The target is the MbcA/ParS/Xre antitoxin family protein from Marinobacter salarius.

Target sequence: MDEFSKSLSEITGYTDERFHVAAVKAYFDIMNKFQLSTADAYTLIGSPERDVFDAWQRGEEGPRMTVDEMRTVSFLLRIHSALHTLFPDNEQAVAWVHRPNAHFGGKTPLEVMLVGRIEDVQKHLDEKL

Starting minibinder sequence: MKKKISKEELEKIIDELEEAVKTGNADEKIEEIYEEYKDYSDDLYFVAEFFLDLFIYEEYFLS

All structures and outcomes here are computed predictions, and none has been checked by experiment.

## Variant 1: E18P

Glu18, in the binder's first helix, forms a salt bridge with target Arg18. What does proline do here?

Prediction: Binding is about the same. Pro18 makes no steady target contact, so this salt bridge appears dispensable. The starting sequence remains the working design.

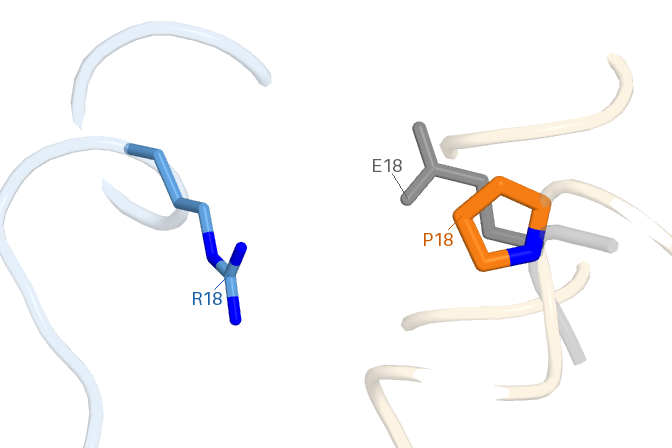
E18P beside target Arg18, with the old side chain gray, the new one orange and target residues blue, as in all close-ups. In every panel, a dashed line is a polar contact in that particular model; the text counts only contacts that most of the models share.

## Variant 2: D53A

Asp53, in the binder's third helix, touches target Leu77 and pairs with Arg78. How does alanine compare?

Prediction: The substitution impairs binding and is dropped. Ala53 still touches Leu77, but the salt bridge is gone, suggesting that the negative charge matters.

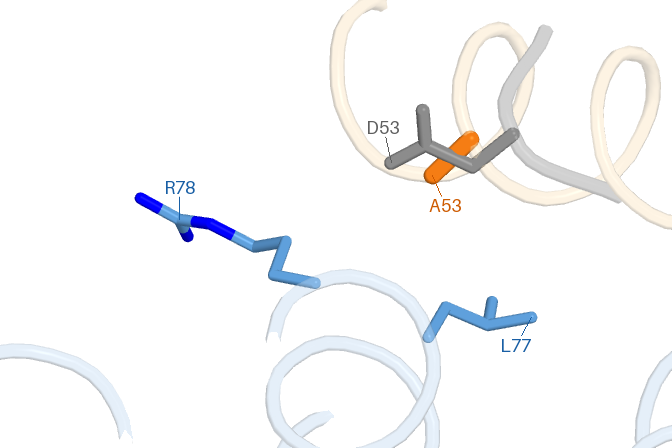
D53A with target Leu77 and Arg78.

## Variant 3: F51L

Binder Phe51, also in the third helix, rests against target Arg18 and Phe19. What if it becomes leucine?

Prediction: Binding barely changes, and Phe51 stays. Leucine loses Arg18 but keeps Phe19, so an aromatic ring seems optional.

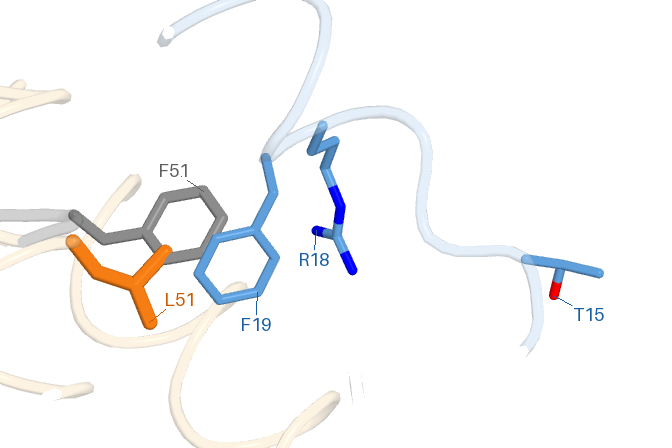
F51L with target Thr15, Arg18 and Phe19.

## Variant 4: F50I+L54V+F61W

Along the third helix, binder Phe50 covers target Phe19, Met70, Val73, Ser74 and Leu77. Leu54 meets target Ala22 and Leu77, while Phe61 touches His80 and hydrogen-bonds to Lys33 through its backbone. What follows from replacing all three?

Prediction: The variant is level with the working design and is not adopted. Ile50 gives up Val73 and Leu77, Val54 adds Phe19 and Ala23, and Trp61 adds His84. Gains and losses may cancel.

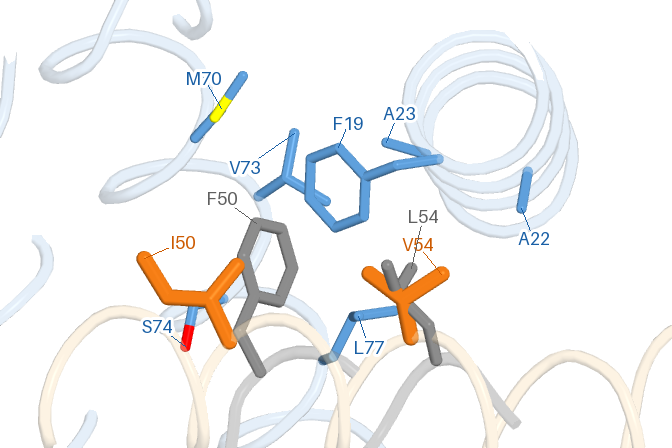
F50I+L54V with target Phe19, Ala22, Ala23, Met70, Val73, Ser74 and Leu77.

## Variant 5: S6L+D43Y+L54M

Binder loop residue Ser6 grazes target Tyr14. Asp43, in the third helix, touches target Phe4 and hydrogen-bonds to Ser7, and Leu54 contacts Ala22 and Leu77. How do larger side chains fare?

Prediction: Together they impair binding and are discarded. Leu6 has no steady partner, Tyr43 reaches Ile11 but loses the hydrogen bond, and Met54 extends to Ala23 and Ala26. The cause is not isolated.

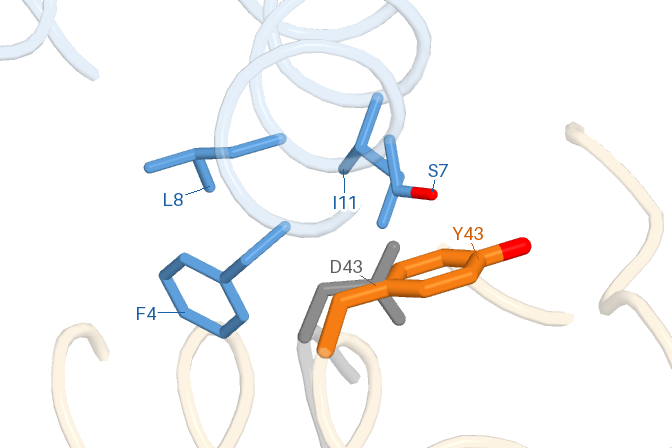
D43Y with target Phe4, Ser7, Leu8 and Ile11.

## Variant 6: F55N

Binder Phe55, in the third helix, only brushes target Arg18. What happens with a small polar residue?

Prediction: There is little effect on binding. Asn55 makes no lasting contact, consistent with a peripheral position. Phe55 stays.

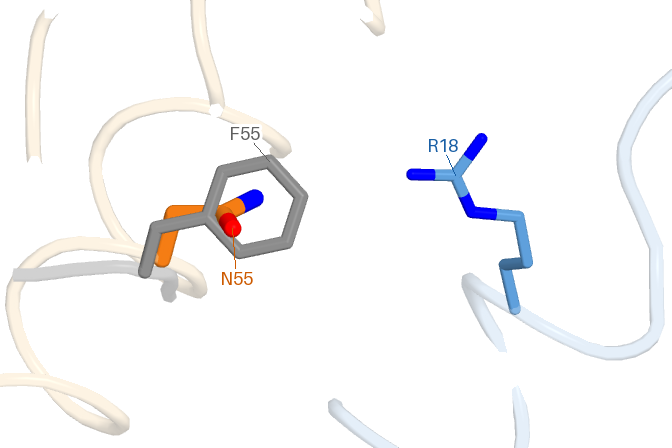
F55N near target Arg18.

## Variant 7: E49G+F51W+F61R

In the third helix, binder Glu49 pairs with target Arg78, Phe51 touches Arg18 and Phe19, and Phe61 meets Lys33 and His80. How does this combination fare?

Prediction: Binding is impaired, so the working design stands. Trp51 keeps its partners, but Gly49 loses the salt bridge and Arg61 merely skims Asp29. Binder Tyr57 also loses its hydrogen bond to Lys33. These losses, or glycine's tendency to loosen helices, could contribute.

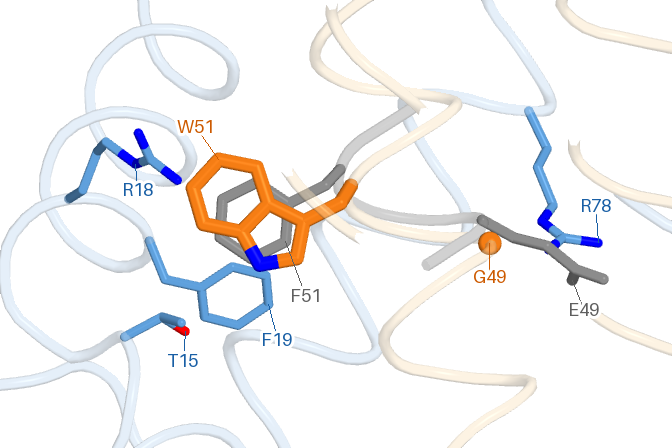
E49G+F51W with target Thr15, Arg18, Phe19 and Arg78.

## Variant 8: F46L

Binder Phe46, in the third helix, lies against target Phe4, Leu8 and Ser74. What does a smaller hydrophobic residue do?

Prediction: Binding is essentially unchanged, and Phe46 remains. Leucine retains only Phe4, suggesting that the ring's wider reach adds little.

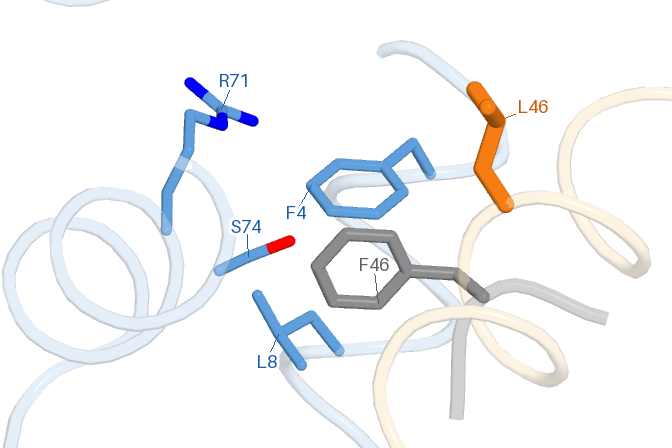
F46L with target Phe4, Leu8, Arg71 and Ser74.

## Variant 9: I5V+I14R

Binder Ile5, in a loop, touches target Ile11, while Ile14, in the first helix, contacts Thr15 and Arg18. What comes of shortening one and giving the other a charge?

Prediction: The pair improves binding and enters the working design. Val5 just grazes target Tyr14, while Arg14 forms a salt bridge with Asp16. Binder Glu58 now pairs with target Arg18, and binder Asp15 no longer does. The new charge pairs may help, though neither substitution is tested alone.

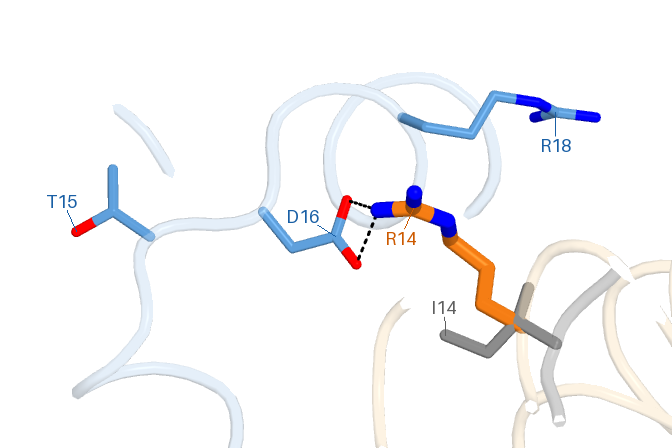
I14R with target Thr15, Asp16 and Arg18.

## Variant 10: L62M

Leu62, in the binder's final loop, touches target Lys25 and Asp29. Does methionine make a difference?

Prediction: Binding holds steady, and Leu62 is retained. Met62 also reaches target Ala26, apparently to little effect.

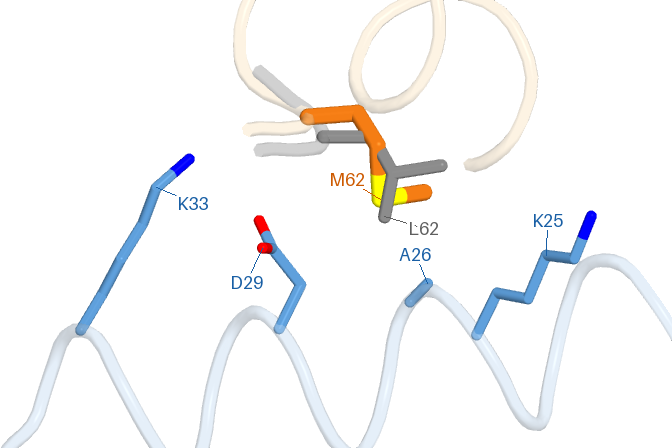
L62M with target Lys25, Ala26, Asp29 and Lys33.

## Variant 11: F55H+Y57S

Binder Phe55 now touches target Arg18. Tyr57, in the same helix, nestles among target Ala26, Asp29, Ile30, Leu77 and His80, hydrogen-bonding to Asp29, Lys33 and the Ile30 backbone. What if both are replaced?

Prediction: Binding is severely impaired and the variant is dropped. No reliable bound arrangement emerges. Since position 55 tolerated asparagine earlier, losing the tyrosine is the likelier cause.

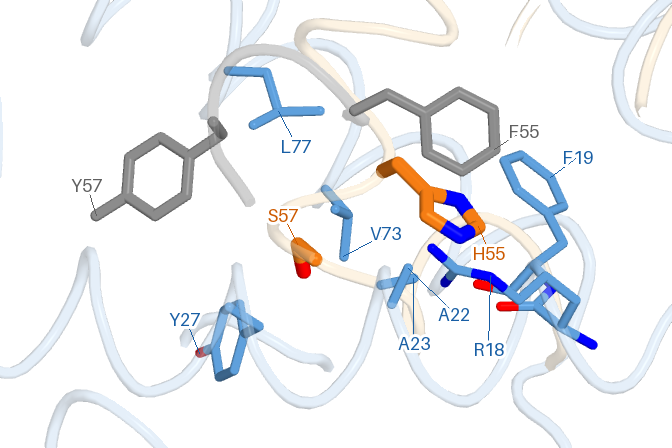
F55H+Y57S laid onto the working design's pose, with target Arg18, Phe19, Ala22, Ala23, Tyr27, Val73 and Leu77.

## Variant 12: F51Y+Y57F

Binder Phe51 contacts target Phe19, and Tyr57 hydrogen-bonds to Asp29, Lys33 and Ile30. What happens when the first gains a hydroxyl and the second loses one?

Prediction: This exchange impairs binding and is not kept. Tyr51 still meets Phe19, and Phe57 preserves the packing but not the hydrogen bonds. That points to the Tyr57 hydroxyl, although F51Y may contribute.

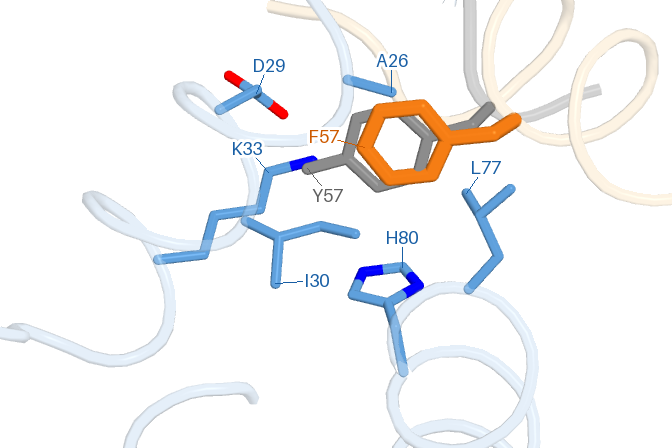
Y57F with target Ala26, Asp29, Ile30, Lys33, Leu77 and His80.

## Variant 13: R14Q+A26P+S63N

Binder Arg14 pairs with target Asp16 and touches Arg18. Binder Ala26, in the second helix, has no steady target contact, and terminal Ser63 hydrogen-bonds to target Asp29. What is their combined effect?

Prediction: Binding improves, and all three join the working design. Gln14 hydrogen-bonds to Asp16, while Pro26 and Asn63 make no steady target contact. The contacts do not explain the gain.

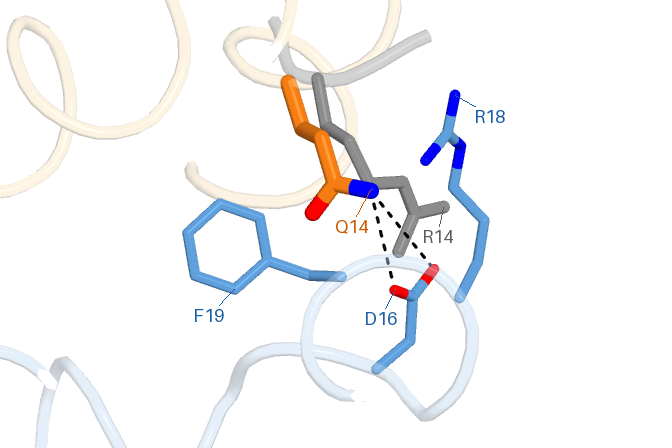
R14Q with target Asp16, Arg18 and Phe19.

## Variant 14: Q14E+F55Y+E58K

Binder Gln14 hydrogen-bonds to target Asp16. In the third helix, Phe55 skims target Arg18 and Glu58 pairs with it. How does the interface respond to these substitutions?

Prediction: They impair binding and are set aside. Glu14 pairs with Arg18 but sits near negatively charged Asp16, Tyr55 touches Phe19, and Lys58 loses the salt bridge. Poorer charge matching is a plausible cause.

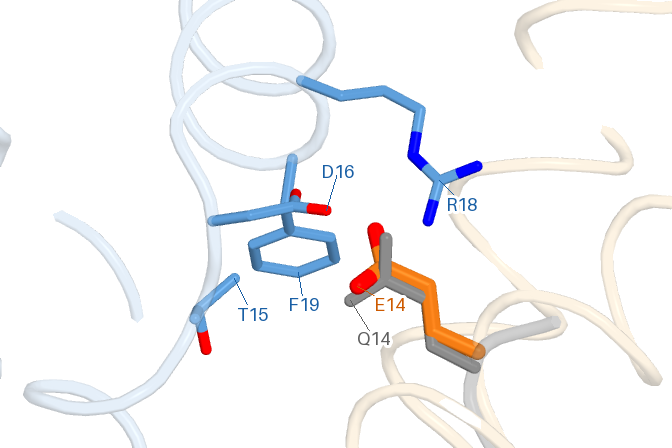
Q14E with target Thr15, Asp16, Arg18 and Phe19.

## Variant 15: L54Y

Binder Leu54 now sits among target Phe19, Ala22, Ala23 and Leu77. How does tyrosine compare?

Prediction: Tyrosine impairs binding, so leucine stays. Tyr54 touches only target Ala22 and Ala26, and neighboring contacts shift. The ring is probably too bulky for this hydrophobic site.

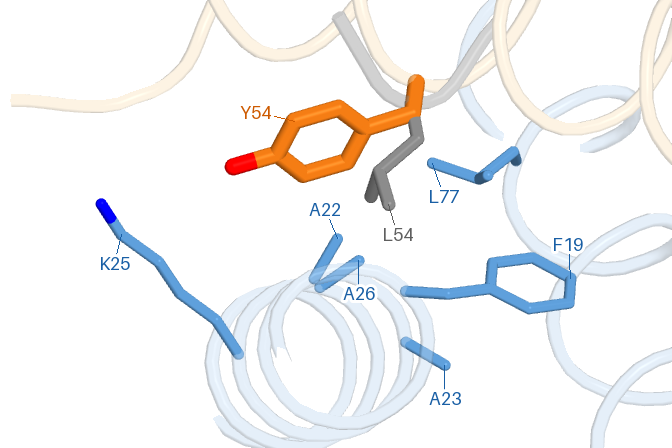
L54Y with target Phe19, Ala22, Ala23, Lys25, Ala26 and Leu77.

## Variant 16: E18F+L54M

Binder Glu18 pairs with target Arg18, and Leu54 occupies the site between Phe19 and Leu77. What do phenylalanine and methionine bring?

Prediction: Binding is strongly impaired, with no dependable model of the complex, and the pair is discarded. Met54 also appears in variant 5, which makes it a suspect, but the bulky Phe18 could be responsible too.

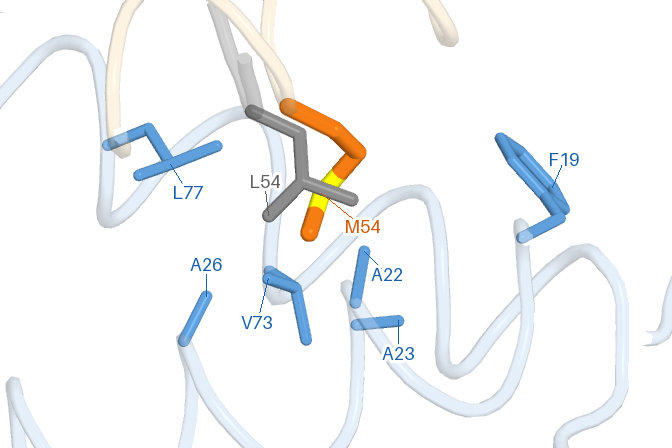
L54M with target Phe19, Ala22, Ala23, Ala26, Val73 and Leu77.

## Variant 17: D53L+L54D

Binder Asp53 pairs with target Arg78, while neighboring Leu54 contacts Phe19, Ala22, Ala23 and Leu77. What if they trade places?

Prediction: The swap greatly impairs binding and is not adopted. No convincing bound structure results. It probably both removes the salt bridge and pushes a charge against a hydrophobic surface.

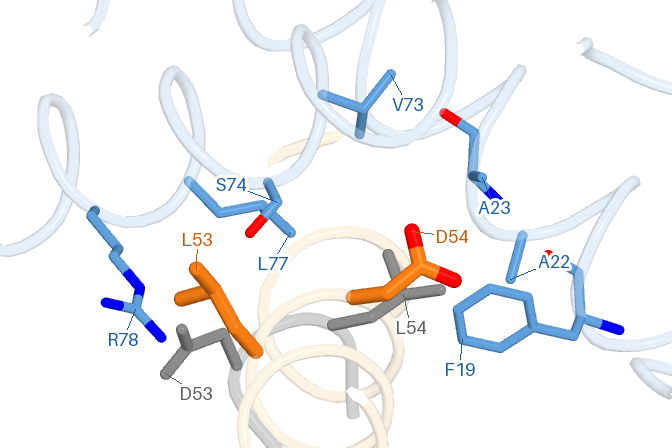
D53L+L54D laid onto the working design's pose, with target Phe19, Ala22, Ala23, Val73, Ser74, Leu77 and Arg78.

## Variant 18: Q14K+D43E+E49D

Binder Gln14 hydrogen-bonds to target Asp16, Asp43 now bonds to the Leu8 backbone, and Glu49 pairs with Arg78. How do these polar replacements fare?

Prediction: Binding is comparable, and the working design stands. Lys14 pairs with Asp16, and Glu43 touches Phe4, Ser7, Leu8 and Ile11. The shorter Asp49 loses Arg78, so that bridge is either minor or compensated for.

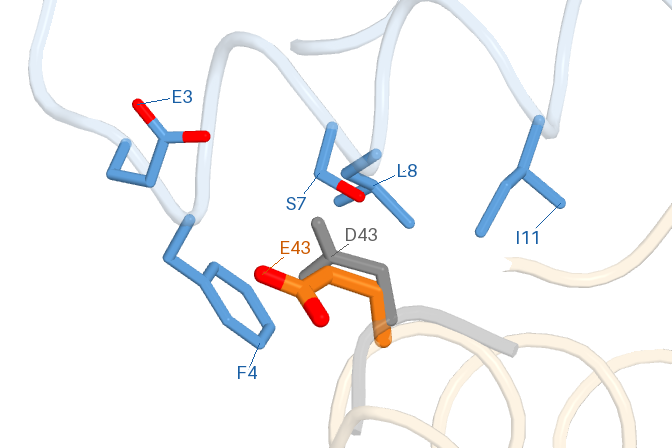
D43E with target Glu3, Phe4, Ser7, Leu8 and Ile11.

## Variant 19: V47L

Binder Val47, in the third helix, now touches only target Ile11. What does a slightly longer side chain do?

Prediction: Leucine improves binding and is kept. It reaches Phe19 as well as Ile11, probably filling the hydrophobic space between them more fully.

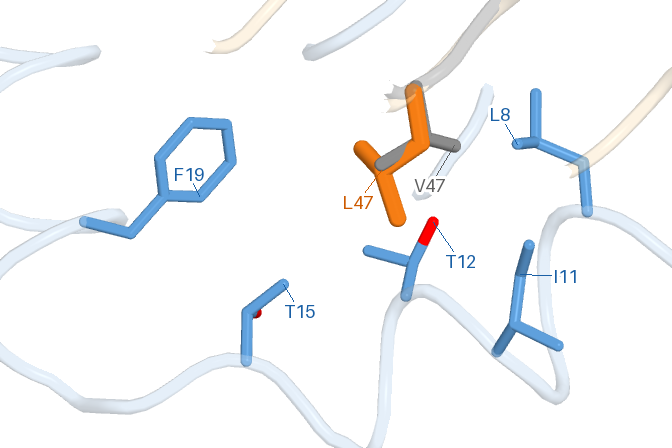
V47L with target Leu8, Ile11, Thr12, Thr15 and Phe19.

## What this target wants from a binder

The best design carries I5V+I14Q+A26P+V47L+S63N and is predicted to bind far better than the starting one.

Final sequence: MKKKVSKEELEKIQDELEEAVKTGNPDEKIEEIYEEYKDYSDDLYFLAEFFLDLFIYEEYFLN

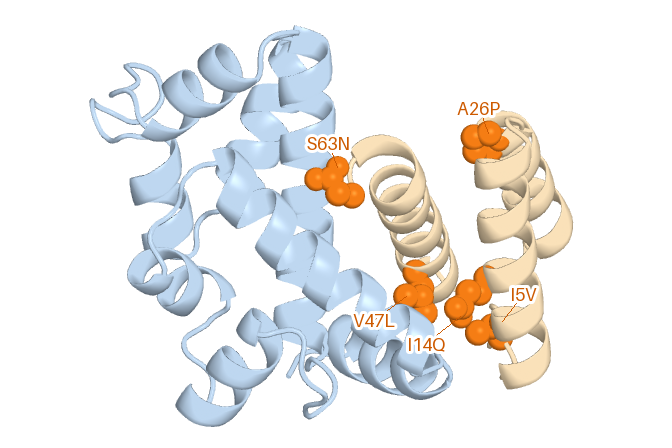
The final complex, with the target pale blue, the binder pale orange and side chains that differ from the start as orange spheres.

The binder's third helix carries most of the modelled interface. The predictions favor hydrophobic side chains along it: Leu47 against target Ile11 and Phe19, and a compact residue such as Leu54 among Phe19, Ala22, Ala23 and Leu77. Binder Phe50 packs broadly between these positions, while positions 46 and 51 also accept leucine.

They also favor tyrosine at binder position 57, combining a packed ring with hydrogen bonds to target Asp29 and Lys33, and aspartate at 53, facing target Arg78. At binder position 14, a hydrogen-bond donor such as glutamine suits target Asp16, and Glu58 complements target Arg18.

The predictions argue against removing the charge at 53 or placing tyrosine at 54. Less certainly, because the substitutions came in combinations, they discourage methionine or aspartate at 54, losing the ring or hydroxyl at 57, and placing like charges near target Asp16 or Arg18.